# Editing a nanobody against a fucolectin domain

The target is a fucolectin tachylectin-4 pentraxin-1 domain-containing protein from Elopomorpha, possibly a single domain of it.

Target sequence: MPNPWWRVDLLQPYSIVSVTITNMGDCCGERIKGAQIRIGNSLGNNGITNPLCSEIHSLGQGATQTFHCPQKMLGRYVTVYIPRTEYLHLCEVEVNALVPDH

Starting binder, a nanobody: QVQLVESGGGLVQAGGSLRLSCAVSGRTDGIASMGWFRQAPGKEREFVATIIIFTNVKLYADSVKGRFTISRDTAKNMVFLQMNSLKIEDTALYYCAVNEEIFNGDLYYEEGYDYWGQGTQVTVSS

The site comprises the target's strand from Glu92 to Leu98, the following loop, and a neighbouring patch around Leu10, Leu11 and Tyr14. Every structure and binding outcome here comes from computation, not measurement.

Each mutant is compared with the baseline, the best design so far. Edited residues belong to the binder, and the residues they touch belong to the target. Numbering is sequential along each chain, not an antibody scheme.

## 1. Position 54

Problem: In CDR2, Phe54 rests on the target's Leu11. Is phenylalanine 54 to isoleucine predicted to hurt or help binding?

Solution: Neither, so the baseline stays. Ile54 only grazes Leu11, suggesting that this contact contributes little.

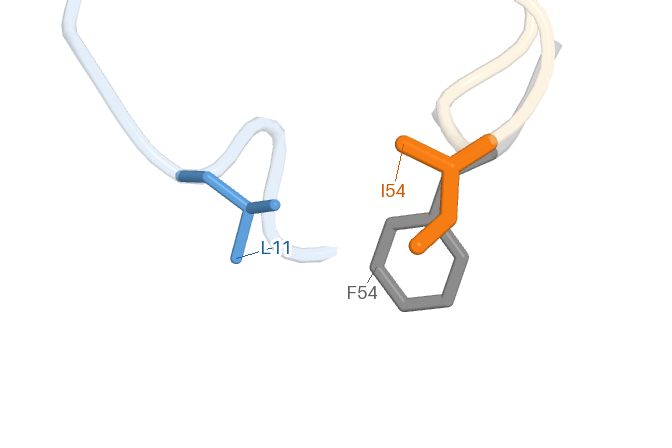
Phenylalanine 54 to isoleucine beside Leu11, with the old side chain gray, the new one orange and the target blue. Throughout, dashed lines are the polar contacts of just the one model drawn; a bond that most other predictions lack is treated as absent in the text.

## 2. Positions 56, 58 and 59

Problem: In CDR2, Asn56 hydrogen-bonds to Glu92 and the Val93 backbone, Lys58 forms a salt bridge with Glu94, and Leu59 lies against Ala97, Leu98 and Val99. With asparagine 56 to serine, lysine 58 to arginine and leucine 59 to glycine, is stronger binding predicted?

Solution: No, it appears far weaker, and the baseline stays. No reliable complex emerges. Serine's shorter reach and glycine's missing side chain are plausible causes, but the edits cannot be separated.

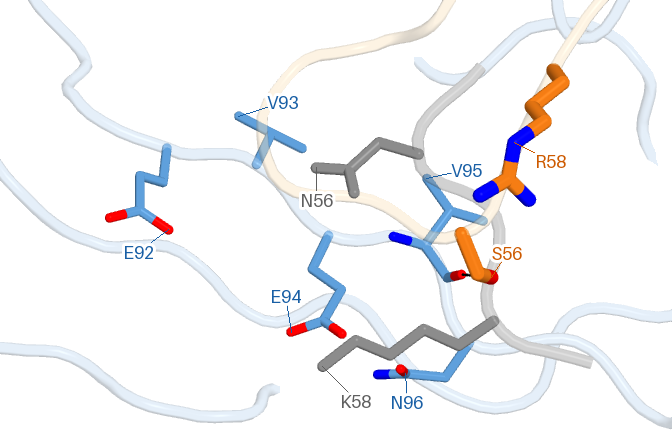
Asparagine 56 to serine and lysine 58 to arginine, with target residues Glu92 to Asn96.

## 3. Position 55

Problem: Thr55 in CDR2 touches Leu10 and Leu11. Could you tell me whether threonine 55 to isoleucine loses or gains predicted affinity?

Solution: It loses a great deal in the prediction and is dropped. The binder's placement becomes uncertain, so contacts offer no explanation, although isoleucine would seem a natural partner for leucines.

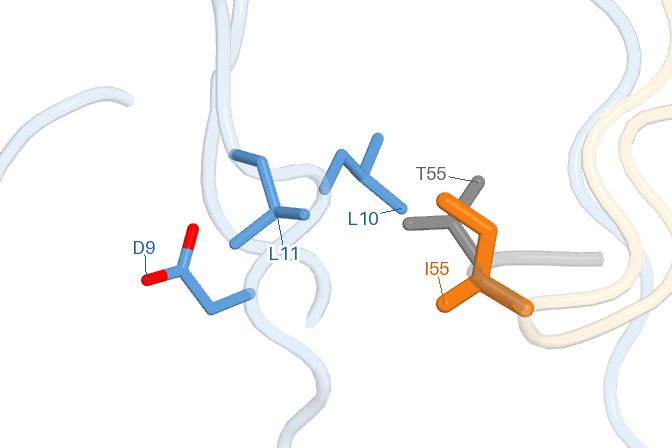
Threonine 55 to isoleucine, overlaid on the baseline pose near target Asp9, Leu10 and Leu11.

## 4. Position 108

Problem: Tyr108 in CDR3 covers Val99 and Pro100. Does tyrosine 108 to tryptophan favour or disfavour modelled binding?

Solution: It favours predicted binding and enters the baseline. Trp108 has the same partners. A more hydrophobic ring, lacking tyrosine's hydroxyl, may suit this nonpolar loop better.

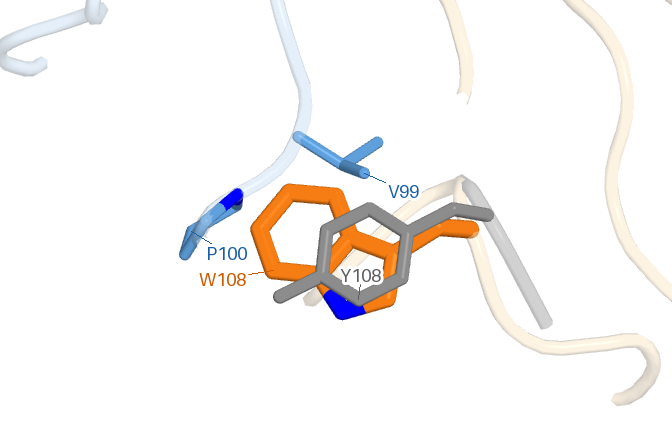
Tyrosine 108 to tryptophan beside target Val99 and Pro100.

## 5. Position 59

Problem: Leu59 meets Ala97, Leu98 and Val99. Should leucine 59 to methionine be expected to hurt or help binding?

Solution: It hurts in the model, so leucine stays. Met59 reaches Tyr14 and keeps Val99, but leaves Ala97 and Leu98. Leucine's compact, branched shape probably fits the strand's end better.

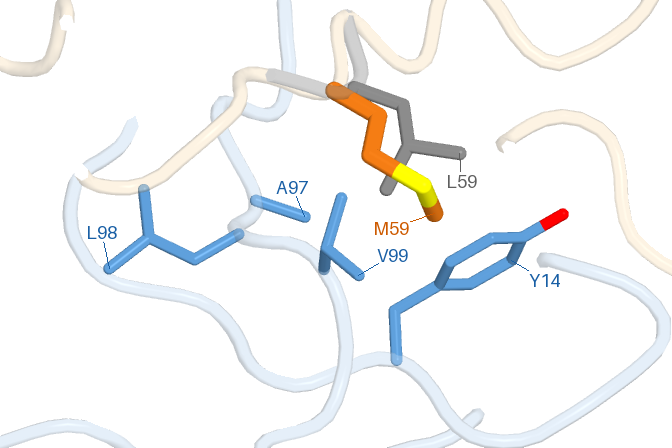
Leucine 59 to methionine among target Tyr14, Ala97, Leu98 and Val99.

## 6. Positions 52, 59 and 108

Problem: Ile52 in CDR2 touches Tyr14, Leu59 spans Ala97 to Val99, and Trp108 covers Val99 and Pro100. Do isoleucine 52 to leucine, leucine 59 to phenylalanine and tryptophan 108 to phenylalanine strengthen predicted binding?

Solution: No, it appears much weaker, and none is kept. The model finds no convincing arrangement. All the replacements are hydrophobic, so shape may be the difficulty, though no single edit can be blamed.

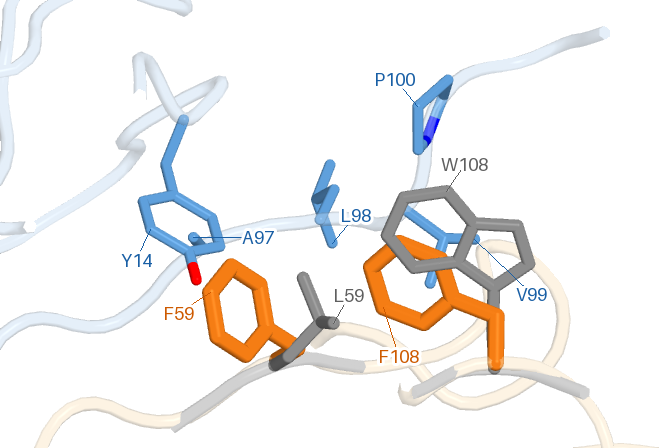
Leucine 59 to phenylalanine and tryptophan 108 to phenylalanine, overlaid on the baseline pose near target Tyr14 and Ala97 to Pro100.

## 7. Positions 55, 57 and 108

Problem: Thr55 touches Leu10 and Leu11, Val57 in CDR2 touches Leu10 and Tyr14, and Trp108 covers Val99 and Pro100. Do threonine 55 to serine, valine 57 to proline and tryptophan 108 to tyrosine lose or gain predicted affinity?

Solution: Predicted affinity falls sharply, and the baseline stands. No dependable pose is found. Besides the return to the less favoured tyrosine, proline might distort the stretch of CDR2 that pairs with the target's backbone.

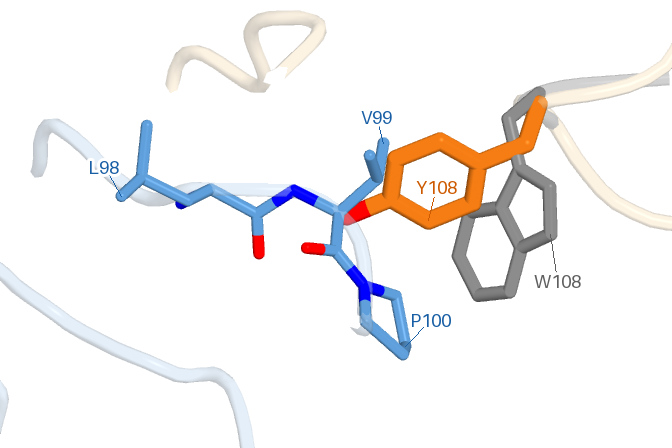
Tryptophan 108 to tyrosine, overlaid on the baseline pose near target Leu98, Val99 and Pro100.

## 8. Position 58

Problem: Lys58 forms a salt bridge with Glu94 and backbone hydrogen bonds with Val95 and Ala97. Does lysine 58 to histidine favour or disfavour computed binding?

Solution: The prediction favours it, and His58 joins the baseline. It keeps the backbone bonds, hydrogen-bonds to Glu94, and lies against Glu94 and Asn96. A polar ring resting on the strand may be worth more than a flexible salt bridge.

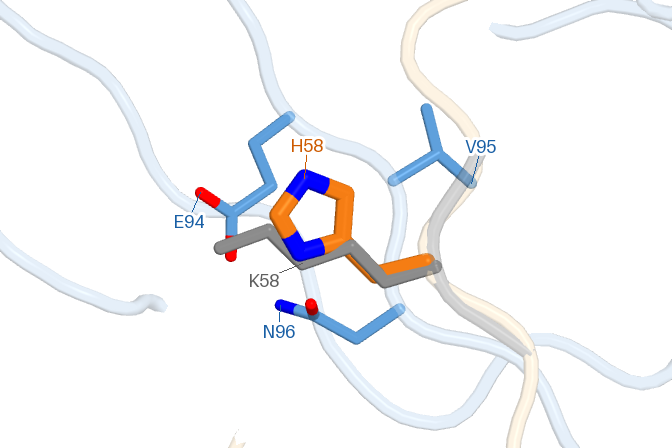
Lysine 58 to histidine beside target Glu94, Val95 and Asn96.

## 9. Positions 54, 55 and 112

Problem: Phe54 touches Leu11, Thr55 touches Leu10 and Leu11, and Gly112 in CDR3 has no lasting target contact. Are phenylalanine 54 to methionine, threonine 55 to isoleucine and glycine 112 to asparagine predicted to hurt or help binding?

Solution: Together they help in the model, and all enter the baseline. Met54 brushes Leu11, Ile55 rests on Leu10, Asn112 makes no persistent contact, and the binder's Val57 gains Val95. The loop may settle better, but no edit earns individual credit. Ile55 fared badly alone on an earlier baseline, so its effect seems to depend on context.

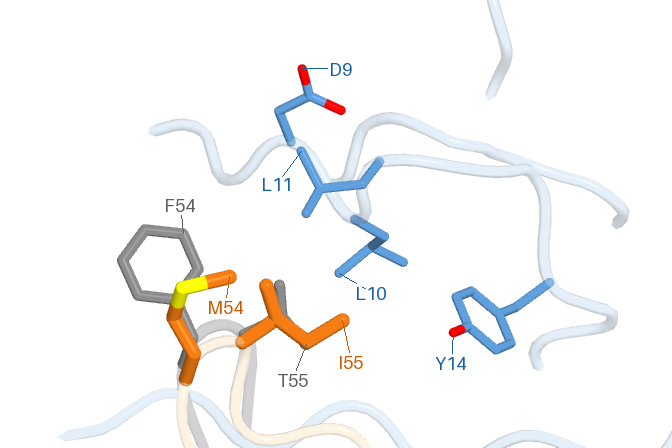
Threonine 55 to isoleucine and phenylalanine 54 to methionine, with target Asp9, Leu10, Leu11 and Tyr14.

## 10. Position 56

Problem: Asn56 hydrogen-bonds to Glu92 and the Val93 backbone, and lies against Glu94. Is the asparagine 56 to glutamate mutant predicted to bind more strongly?

Solution: No, it appears to bind more weakly and is discarded. Glu56 keeps the backbone pairing with Val95 but loses the bonds to Glu92 and Val93, and the binder's Leu59 slips off Tyr14. Those losses, plus a negative charge beside Glu94, probably explain the decline.

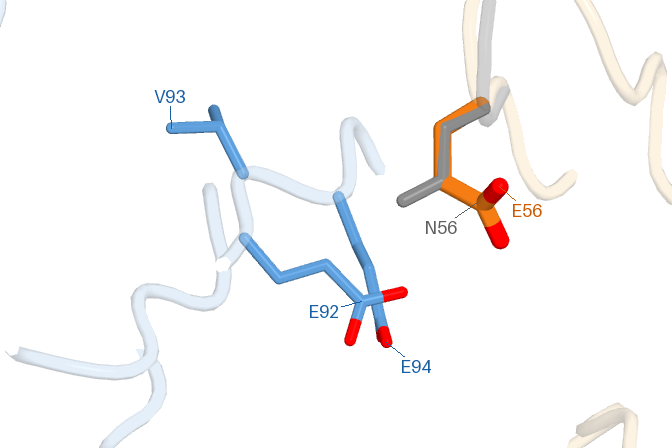
Asparagine 56 to glutamate beside target Glu92, Val93 and Glu94.

## 11. Positions 56, 58 and 59

Problem: Asn56 bonds to Glu92 and Val93, His58 lies on Glu94 and Asn96, and Leu59 now touches Tyr14 as well as Ala97 to Val99. Do asparagine 56 to tyrosine, histidine 58 to valine and leucine 59 to proline lose or gain predicted affinity?

Solution: They lose heavily in the prediction, so the baseline holds. Tyr56 and Val58 retain only backbone pairing, and Pro59 makes glancing contacts. The binder's Ile52 leaves Tyr14, its Trp108 trades Pro100 for Tyr14, and its Ile55 gains Leu11. Backbone pairing apparently needs side-chain support.

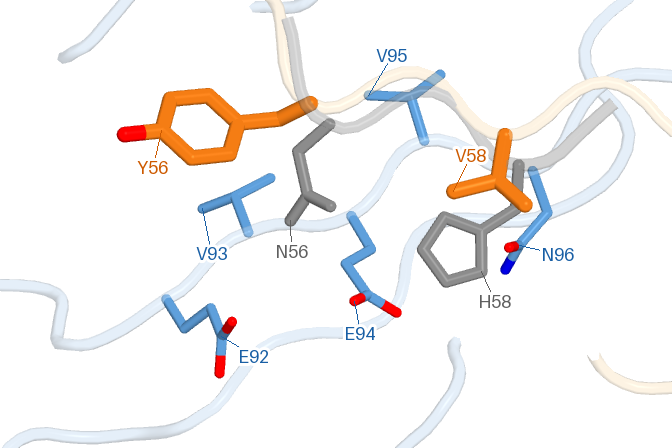
Histidine 58 to valine and asparagine 56 to tyrosine along target Glu92 to Asn96.

## 12. Position 59

Problem: Leu59 sits among Tyr14, Ala97, Leu98 and Val99. Does leucine 59 to tyrosine favour or disfavour modelled binding?

Solution: It strongly disfavours predicted binding, so leucine remains. No trustworthy pose results. A bulky ring with a hydroxyl probably fits poorly where even methionine falls short.

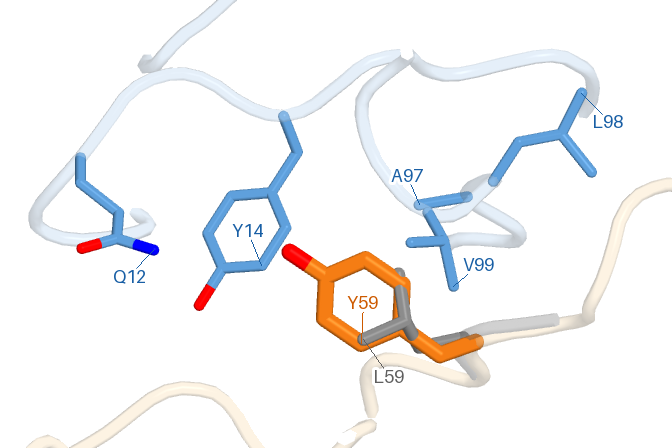
Leucine 59 to tyrosine, with target Gln12, Tyr14 and Ala97 to Val99.

## 13. Position 108

Problem: Trp108 covers Val99 and Pro100. Is tryptophan 108 to phenylalanine expected to hurt or help binding?

Solution: Neither, and tryptophan stays. Phe108 keeps the same partners, suggesting that a hydrophobic aromatic face matters more than ring size.

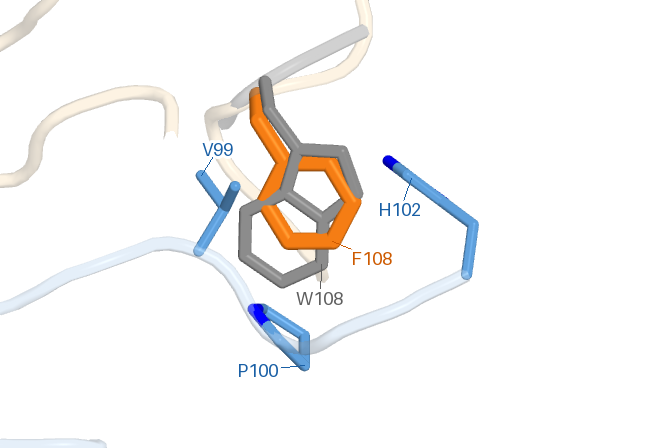
Tryptophan 108 to phenylalanine near target Val99, Pro100 and His102.

## 14. Positions 56, 57 and 59

Problem: Asn56 bonds to Glu92 and Val93, Val57 touches Leu10, Tyr14 and Val95, and Leu59 meets Tyr14 and Ala97 to Val99. Do asparagine 56 to histidine, valine 57 to alanine and leucine 59 to phenylalanine strengthen predicted binding?

Solution: No, it appears weaker, and the baseline is unchanged. His56 touches Val8 but loses the bonds to Glu92 and Val93, Ala57 only skims the target, and Phe59 loses Leu98 and Val99. The binder's Ile52 also leaves Tyr14. New contacts elsewhere, including a hydrogen bond from His58 to the target's Asn96, seemingly cannot compensate.

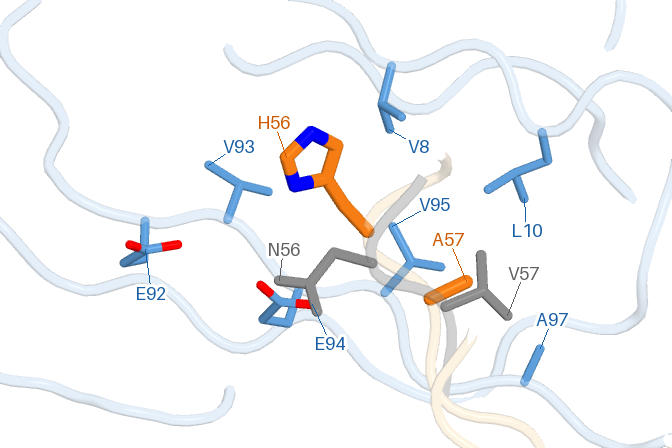
Asparagine 56 to histidine and valine 57 to alanine, near target Val8, Leu10, Glu92 to Val95 and Ala97.

## 15. Position 32

Problem: Ala32 in CDR1 has no stable target contact. Does alanine 32 to glycine lose or gain predicted affinity?

Solution: Neither gain nor loss is predicted, so alanine stays. Gly32 also remains off the interface, which likely explains the indifference.

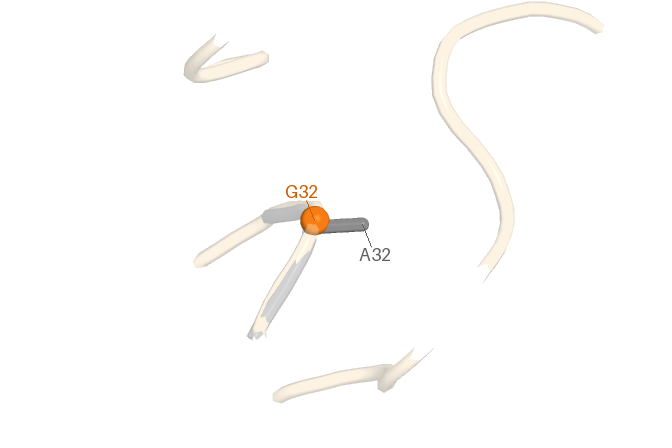
Alanine 32 to glycine, with no target residue near enough to draw.

## 16. Positions 55, 57 and 108

Problem: Ile55 touches Leu10, Val57 meets Leu10, Tyr14 and Val95, and Trp108 covers Val99 and Pro100. Do isoleucine 55 to glutamate, valine 57 to asparagine and tryptophan 108 to tyrosine favour or disfavour computed binding?

Solution: They greatly disfavour predicted binding and are dropped. The model cannot place the binder with confidence. Each edit makes a nonpolar contact more polar, a plausible shared cause.

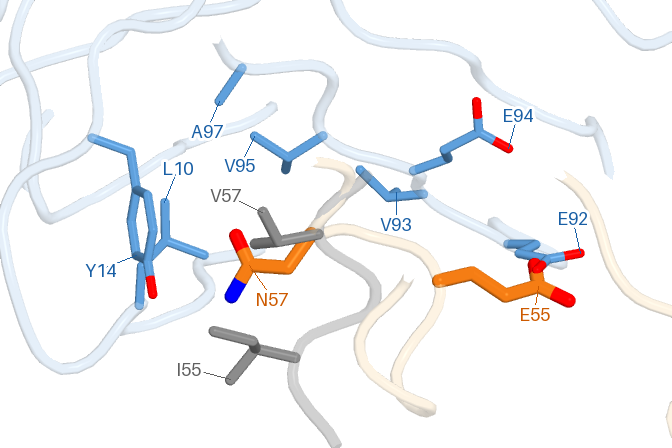
Isoleucine 55 to glutamate and valine 57 to asparagine, overlaid on the baseline pose near target Leu10, Tyr14, Glu92 to Val95 and Ala97.

## What the target wants

The best design is mutant 9, carrying Met54, Ile55, His58, Trp108 and Asn112. It is predicted to bind far better than the starting nanobody, with a confidently modelled interface.

Final sequence: QVQLVESGGGLVQAGGSLRLSCAVSGRTDGIASMGWFRQAPGKEREFVATIIIMINVHLYADSVKGRFTISRDTAKNMVFLQMNSLKIEDTALYYCAVNEEIFNGDLWYEENYDYWGQGTQVTVSS

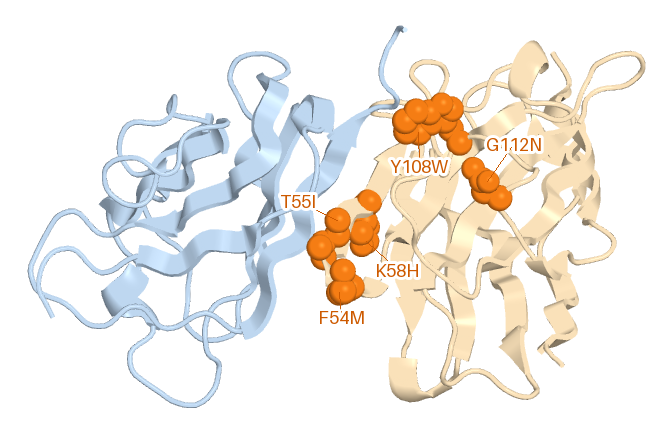
The final complex, with the target pale blue, the binder pale orange and side chains that differ from the start as orange spheres.

The predictions favour a binder that pairs its backbone with the target's Val95, Ala97 and Val99 through positions 56, 58 and 60. Along the strand's polar side, they favour asparagine at 56, donating a hydrogen bond to Glu92, and histidine at 58, lying on Glu94 and Asn96.

The other main contacts are hydrophobic. Leucine is the preferred fit at 59, and tryptophan or phenylalanine at 108 suits Val99 and Pro100. The binder's Ile52, Ile55 and Val57 cover the patch around Leu10 and Tyr14, though Ile55 depends on context and positions 52 and 57 are never edited alone. From the framework, Phe47 meets Val99 and Lys65 meets Leu98. Positions 32 and 54 tolerate the substitutions tried.

The predictions argue against negative charge at 56 and against methionine or tyrosine at 59. Less certainly, because the evidence comes from combined edits, they discourage proline or glycine in the pairing stretch and small or polar residues at 57.